# Redesigning a minibinder against KdsC

Our target was 3-deoxy-D-manno-octulosonate 8-phosphate phosphatase, KdsC, from Bacteroidales.

Target sequence: MSSIAYDLTQIKAFLFDIDGVLSRTTTLLGEDGNPLRTVNVRDGYALQYAVKRGYIVGIITGGYMPPMEARMAHLGVTEYYQQSRNKMRDLLKIMEKYRLAPHQVLYVGDDIPDIEVMRYVGLAVAPADASVEALEVADYISPVKSGEGIAREVIEQTLRAQGAWATQGEGLNW

Starting binder: SFAENFYVQFSRMGLSPEEQAALERIVAALREGAPMEEFERIAEAFSPEIRRQSLRIIRKHKAYQ

Modelled complex:
Amino acid sequence: MSSIAYDLTQIKAFLFDIDGVLSRTTTLLGEDGNPLRTVNVRDGYALQYAVKRGYIVGIITGGYMPPMEARMAHLGVTEYYQQSRNKMRDLLKIMEKYRLAPHQVLYVGDDIPDIEVMRYVGLAVAPADASVEALEVADYISPVKSGEGIAREVIEQTLRAQGAWATQGEGLNW
Amino acid sequence: SFAENFYVQFSRMGLSPEEQAALERIVAALREGAPMEEFERIAEAFSPEIRRQSLRIIRKHKAYQ
């Protein structure tokens, strides 16, 4: 059973913003003037698991933080678009590369730069603390706040609906 | 199913008794494959935000079938 009113069996790709989605909206400023980002380890497990199961997992962020890019690469998340000035352009690059239709794409966004992408994809998700504008366009408003496990929530629900969650090998310990 | 997931998604939004009844009617109508006009009528019982969201989701569901 799922709390998401969408045919989750259609989803092949999970795309995420970082700030206000995978990371909290408030954090410390780094020495280079860019915000530091928080990480959620339960999201990390889910991102890696989805990649290992053959799902497309990607990041589209306006921000810049080399350690975050390195972490995502270590999890196997190689579709990583940072310093994005036009998130639609980067979304379309991913969709063309993997021959994705909008109904196969789940995107999680939280603020004004995400709105055009959220309107375009089949399943737009916003965290509980998203901007009013993102909440208005979301197909699913998660009870989970930014940085508190929203990627885990949506990946787990989707893979369960597809019979793919916790059913095979890698990552189940040993 | 979509109808069961729809119920779960919307039932947690603090619905009034009238809105809860409307939700149950929508779920029954989804199971019967009702035309969009029926959903639009039932959703009049929802607050504007819930009405917009619910109808958008139903329209997407019908479009992707």
């Amino acid at each position: 059973m799922s709390s998401i009113a969408y045919d989750l069996t259609q989803i092949k790709a999970f795309l995420f913003d970082i700030d206000g989605v995978l990371s909290r909206t408030t954090t410390l400023l780094g020495e280079d003037g860019n915000p530091l980002r928080t990480v959620n380890v339960r999201d990390g497990y889910a991102l890696q698991y989805a990649v290992k199961r053959g799902y497309i997992v990607g990041i589209i962020t306006g921000g810049y933080m080399p350690p975050m890019e390195a972490r995502m690469a270590h999890l196997g998340v190689t579709e990583y678009y940072q310093q994005s000035r036009n998130k639609m352009r980067d979304l379309l690059k991913i969709m063309e590369k993997y021959r994705l239709a909008p109904h196969q794409v789940l995107y999680v966004g939280d603020d004004i730069p995400d709105i055009e992408v959220m309107r375009y994809v089949g399943l737009a998700v916003a965290p509980a603390d998203a901007s009013v504008e993102a909440l208005e366009v979301a197909d699913y408003i998660s009870p989970v706040k930014s940085g508190e496990g929203i990627a885990r929530e949506v990946i787990e629900q989707t893979l369960r609906a597809q019979g793919a969650w916790a059913t095979q090998g890698e990552g189940l310990n040993w | 199913s979509f109808a069961e997931n729809f119920y779960v998604q919307f039932s947690r939004m603090g619905l009034s008794p009238e809105e809860q009844a409307a939700l149950e009617r929508i779920v029954a109508a989804l199971r019967e494959g009702a035309p969009m006009e029926e959903f639009e009528r039932i959703a009049e019982a929802f607050s504007p935000e819930i009405r917009r969201q619910s109808l958008r989701i139903i329209r997407k569901h019908k479009a992707y079938q």

Every structure and outcome here was predicted by computer, and none was tested in an experiment.

## 1. R to A at position 52

We began in the binder's fourth helix, where R52 only grazed target E136. According to the prediction, the alanine mutant bound about as well as the starting sequence, which remained our working design. A52 made no lasting contact, so the arginine had probably contributed little.

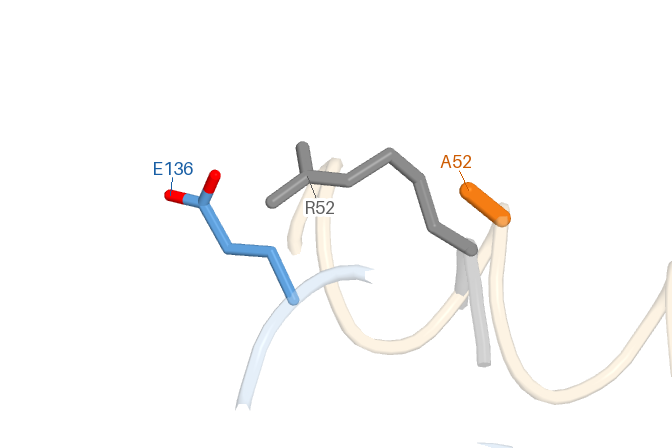
R to A at position 52 beside target E136, with the old side chain in gray, the new one in orange and the target in blue. The close-ups each come from a single predicted structure, whose polar contacts are dashed; the text goes by what most predictions agree on, which may be fewer bonds.

## 2. K to Y at position 60

Further along that helix, K60 hydrogen-bonded to the backbone of target V121 and G122, and lay against target D139 in a salt bridge. Predicted affinity with tyrosine fell sharply. The mutant could not be placed reliably on the target, but a bulky, neutral ring was plausibly a poor replacement for a flexible, charged arm.

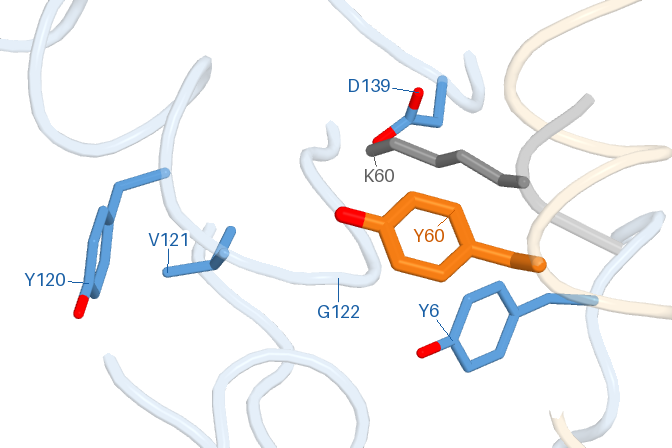
K to Y at position 60, with target Y6, V121, G122 and D139.

## 3. N to S at position 5

Over in the binder's first helix, N5 rested on target S2 and hydrogen-bonded to the backbone of S2 and I4. Versus the working design, the serine mutant was predicted to be the stronger binder, and it was carried forward. S5 kept only the backbone bond to target S2. A shorter polar group may have fitted more comfortably, though the contacts alone did not explain the gain.

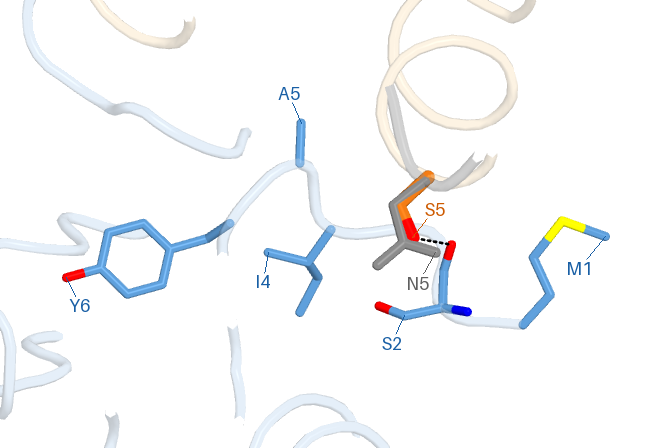
N to S at position 5, with target M1, S2 and I4.

## 4. K to E at position 60

This substitution reversed the charge of binder K60, the salt-bridge partner of target D139. In the model, it made the binder far less sticky. The lysine's bonds vanished, and binder Y64 lost touch with target Y6 and G122. Binder E60 now sat near target D139, and binder E49 near target E136, so repulsion between acids probably compounded the loss.

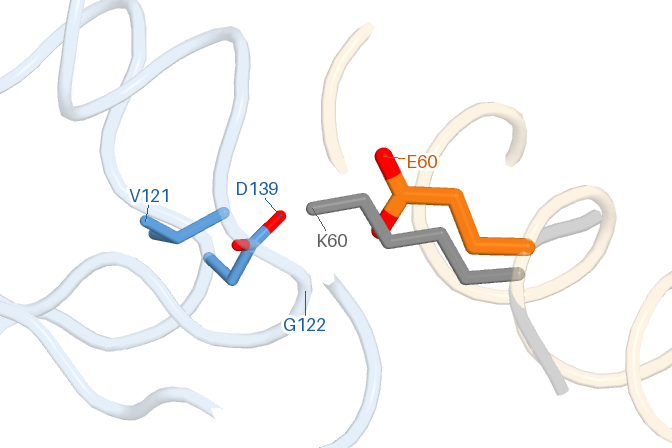
K to E at position 60, with target V121, G122 and D139.

## 5. K to R at position 60

What about keeping the positive charge where K60 met target V121, G122 and D139? The prediction had the arginine mutant binding far worse than the working design. Yet R60 retained the backbone bonds and the salt bridge, while its packing shifted from D139 to G122 and binder Y64 left G122. Those changes hardly explained so large a drop. Perhaps the site suited lysine's compact tip better than arginine's broad one.

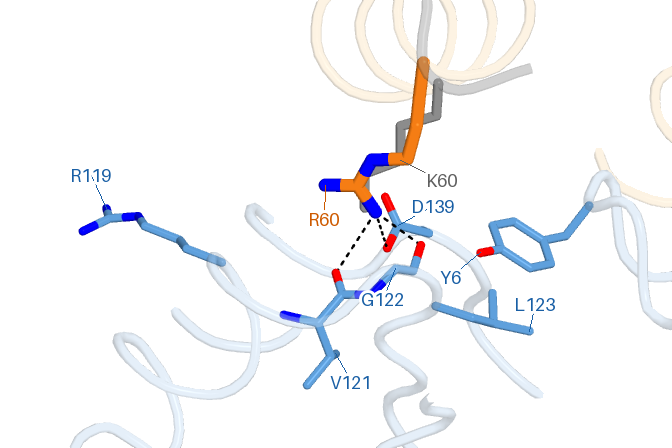
K to R at position 60, with target Y6, V121, G122 and D139.

## 6. I to A at position 57

One helical turn away, binder I57 leaned against target A5 and D139. Computed affinity with alanine improved, and this mutant became the working design. A57 merely brushed target A5, and binder Y64 lost contact with target G122, so the contacts offered no obvious reason. Removing a branched, oily group may have left the charged groups around D139 more room.

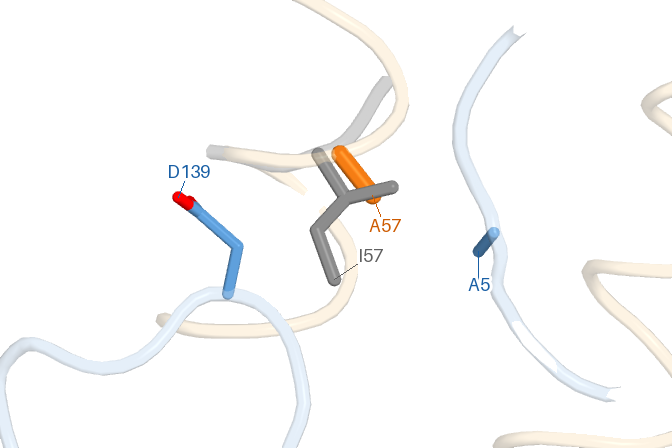
I to A at position 57, with target A5 and D139.

## 7. R to D at position 52 and Q to R at position 53

These fourth-helix neighbours made only glancing contacts, R52 with target E136 and Q53 with target L135, A138 and I141. Against the working design, the double mutant was expected to bind more strongly, and both substitutions were kept.

D52 had no steady partner, while R53 hydrogen-bonded to the backbone of target L135 and A138 and lay against D139 and I141. Binder R56 gave up its backbone bond to target E136. Arginine's reach toward backbone oxygens offered a plausible explanation, but neither substitution was tried alone.

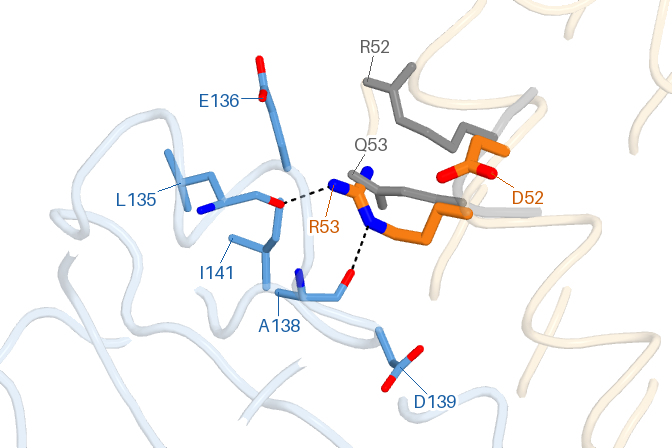
R to D at position 52 and Q to R at position 53, with target L135, E136, A138, D139 and I141.

## 8. F to V at position 2 and R to V at position 56

In the first helix, F2 covered target A5 and Y6. In the fourth, R56 bonded to the backbone of target V137 and A138 and formed a salt bridge with D139. Together, the valines left the modelled binder less sticky.

V2 touched target D7 instead, and V56 scarcely reached D139. Binder F10 gained contact with target A5, but binder R53 and K60 lost their packing against target D139 and Y6, respectively. Losing the ring, the charge or both could have been responsible.

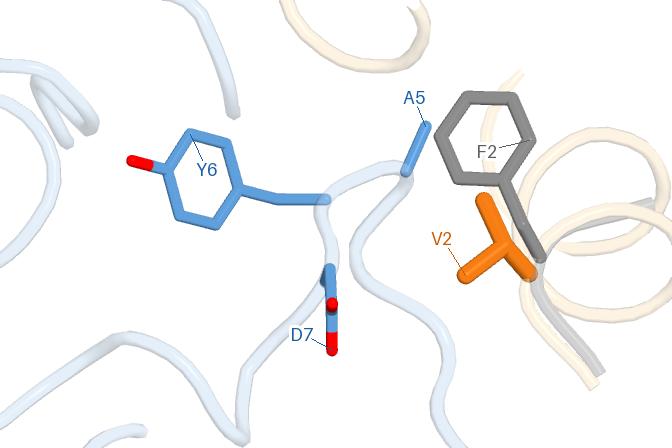
F to V at position 2, with target A5, Y6 and D7.

## 9. Q to S at position 9

From the first helix, Q9 hydrogen-bonded to the backbone of target A5 and D139 and nestled against A5 and Y140. According to the prediction, the serine mutant bound worse than the working design. S9 bonded only to the backbone of target S3. It was probably too short to link the two stretches of target chain that glutamine had spanned.

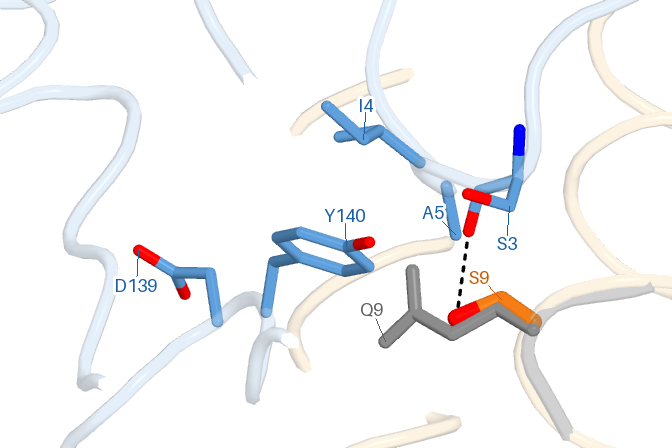
Q to S at position 9, with target S3, A5, D139 and Y140.

## 10. V to K at position 8

Next door, binder V8 sat against target M1 and S3. Predicted affinity with lysine was essentially unchanged, so valine stayed. K8 still touched S3 and hydrogen-bonded to the backbone of M1, apparently an even trade of packing for a polar bond.

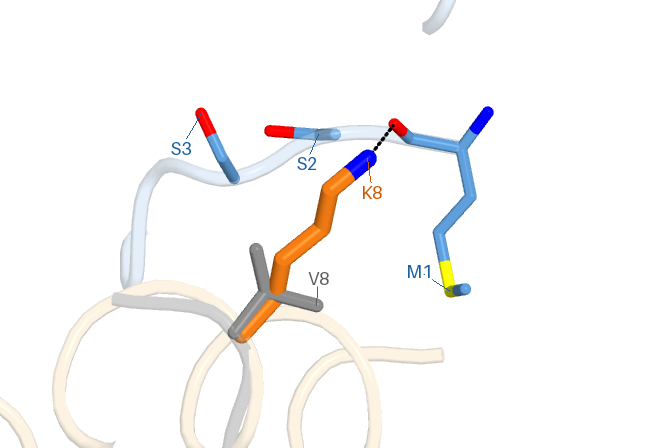
V to K at position 8, with target M1, S2 and S3.

## 11. S to N at position 5 and H to R at position 61

By now, binder S5 hydrogen-bonded to both the backbone and side chain of target S2, while H61, in the fourth helix, bonded to target D7. Versus the working design, this mutant was predicted to be the weaker binder.

N5 kept the backbone bond but lost the side-chain one, R61 formed a salt bridge with D7, and binder E4 and V8 came away from target M1. Our earlier comparison at position 5 made asparagine a suspect, but the arginine's own effect remained unknown.

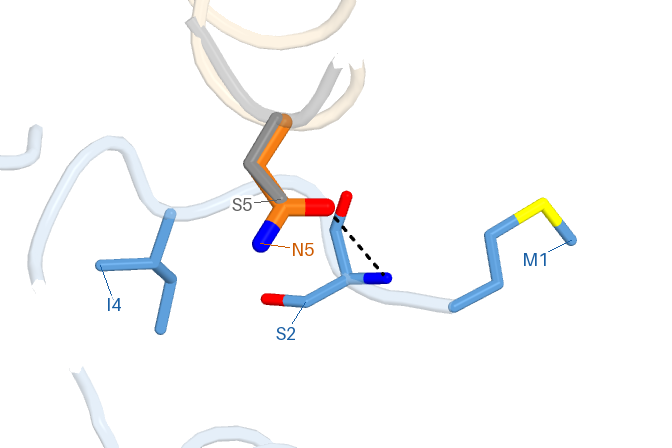
S to N at position 5, with target M1, S2 and I4.

## 12. E to G at position 4

Binder E4, in the first helix, rested against target M1. In the model, glycine made the binder neither noticeably more nor less sticky, and glutamate stayed. G4 barely reached M1, and binder V8 lost it too, suggesting that packing against this terminal methionine mattered little.

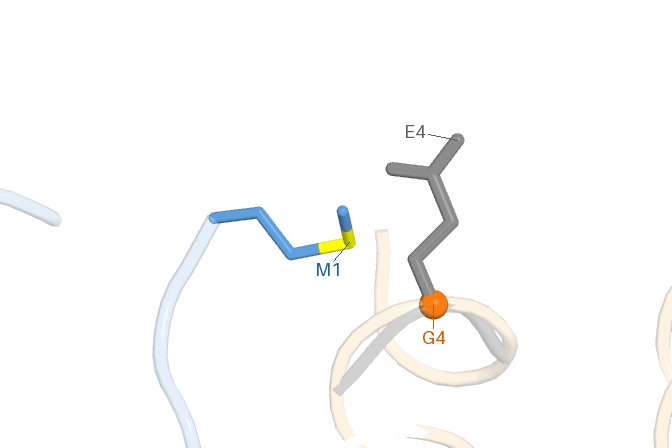
E to G at position 4, with target M1.

## 13. R to W at position 56

Recall that binder R56 held the backbone of target V137 and A138 and paired with D139. Computed affinity with tryptophan dropped steeply. W56 hydrogen-bonded to D139, but the salt bridge and backbone bonds were gone, as was the packing of binder R53 against target D139 and of binder K60 against target Y6. A rigid, neutral ring apparently could not sustain this polar network.

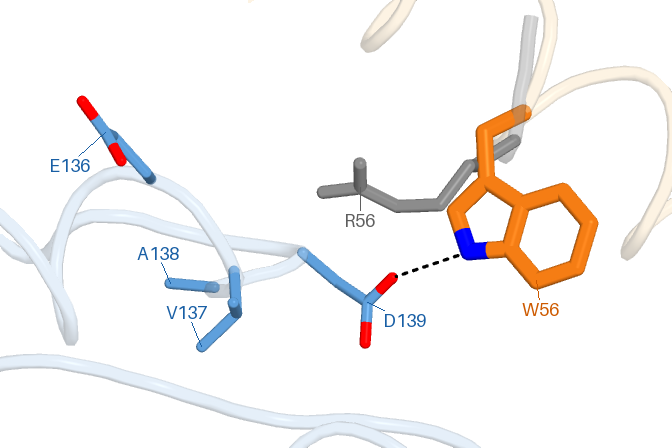
R to W at position 56, with target V137, A138 and D139.

## 14. F to W at position 2 and R to H at position 12

Back in the first helix, F2 lay over target A5 and Y6, and R12 just skimmed target S3. The prediction had this mutant binding worse than the working design. W2 kept the same partners, and H12 had no stable contact. The larger ring may have fitted less well, or the lost charge may have mattered; the contacts did not settle it.

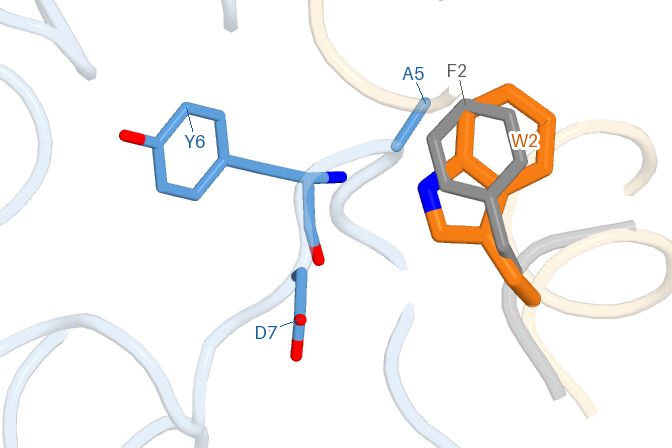
F to W at position 2, with target A5, Y6 and D7.

## 15. V to I at position 8 and R to H at position 56

Binder V8 touched target M1 and S3, while R56 engaged target V137, A138 and D139. Beside the working design, the double mutant was expected to bind more weakly. I8 preserved valine's contacts, but H56 hardly reached D139, and binder R53 stopped packing against it. The shorter, largely neutral histidine was the likelier cause, although it was never tried alone.

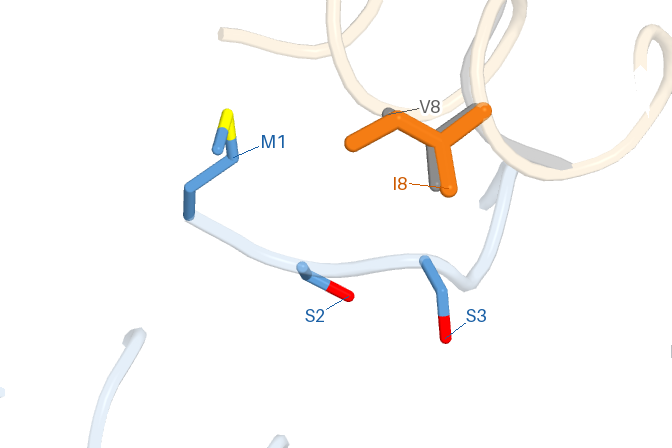
V to I at position 8, with target M1, S2 and S3.

## 16. F to K at position 2

Here lysine replaced the binder ring that covered target A5 and Y6. The substitution rendered the modelled binder far less sticky. K2 lay against target D7 instead, while binder V8 and R53 lost their packing against target M1 and D139, respectively. The A5 and Y6 patch probably needed nonpolar cover, which a charge near D7 could not replace.

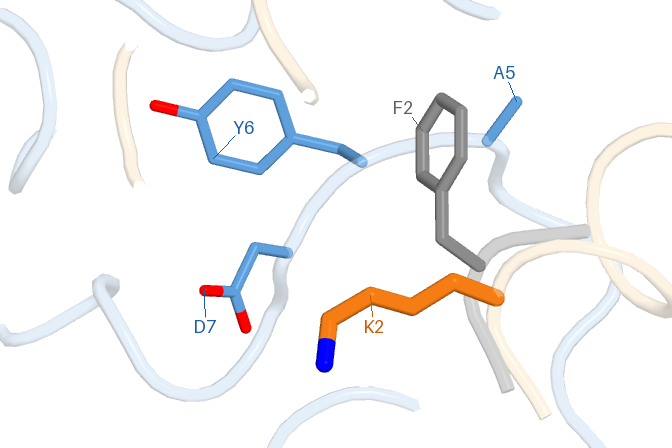
F to K at position 2, with target A5, Y6 and D7.

## What the target wanted

The best design carried N to S at position 5, R to D at position 52, Q to R at position 53 and I to A at position 57. It was predicted to bind far better than the start, with a confidently modelled interface.

Final binder: SFAESFYVQFSRMGLSPEEQAALERIVAALREGAPMEEFERIAEAFSPEIRDRSLRAIRKHKAYQ

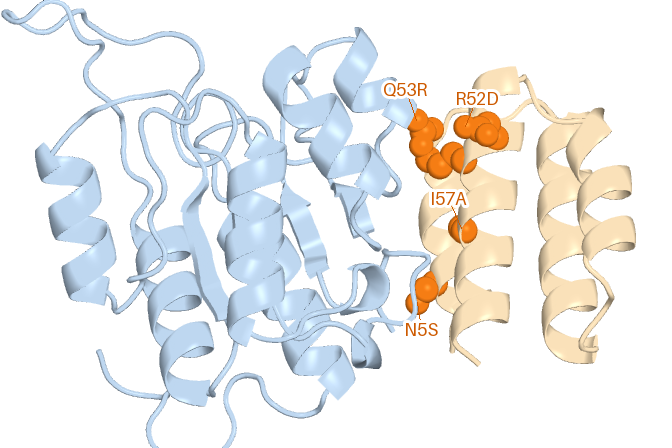
The final complex, with the target in pale blue, the binder in pale orange and the side chains that differ from the start as orange spheres.

So what did the predictions favor? Around target D139, they favored positive side chains that also bonded to the target's backbone: binder K60, R56 and probably R53, which arrived together with D52. A small alanine at position 57 did better among them than isoleucine. Charge alone was insufficient at position 60, where arginine fared badly, as did tyrosine and glutamate.

Along the start of the target chain, they favored binder F2 over target A5 and Y6, a small polar serine at position 5, and the longer Q9 bridging target A5 and D139. Binder F6, H61 and Y64 also made contact, but their contributions were never isolated. Positions 4, 8 and 52 tolerated the single substitutions tried.

The changes to avoid, by these predictions, were replacing K60 or R56, shortening Q9, trading the F2 ring for a charge, and placing an acid beside target D139.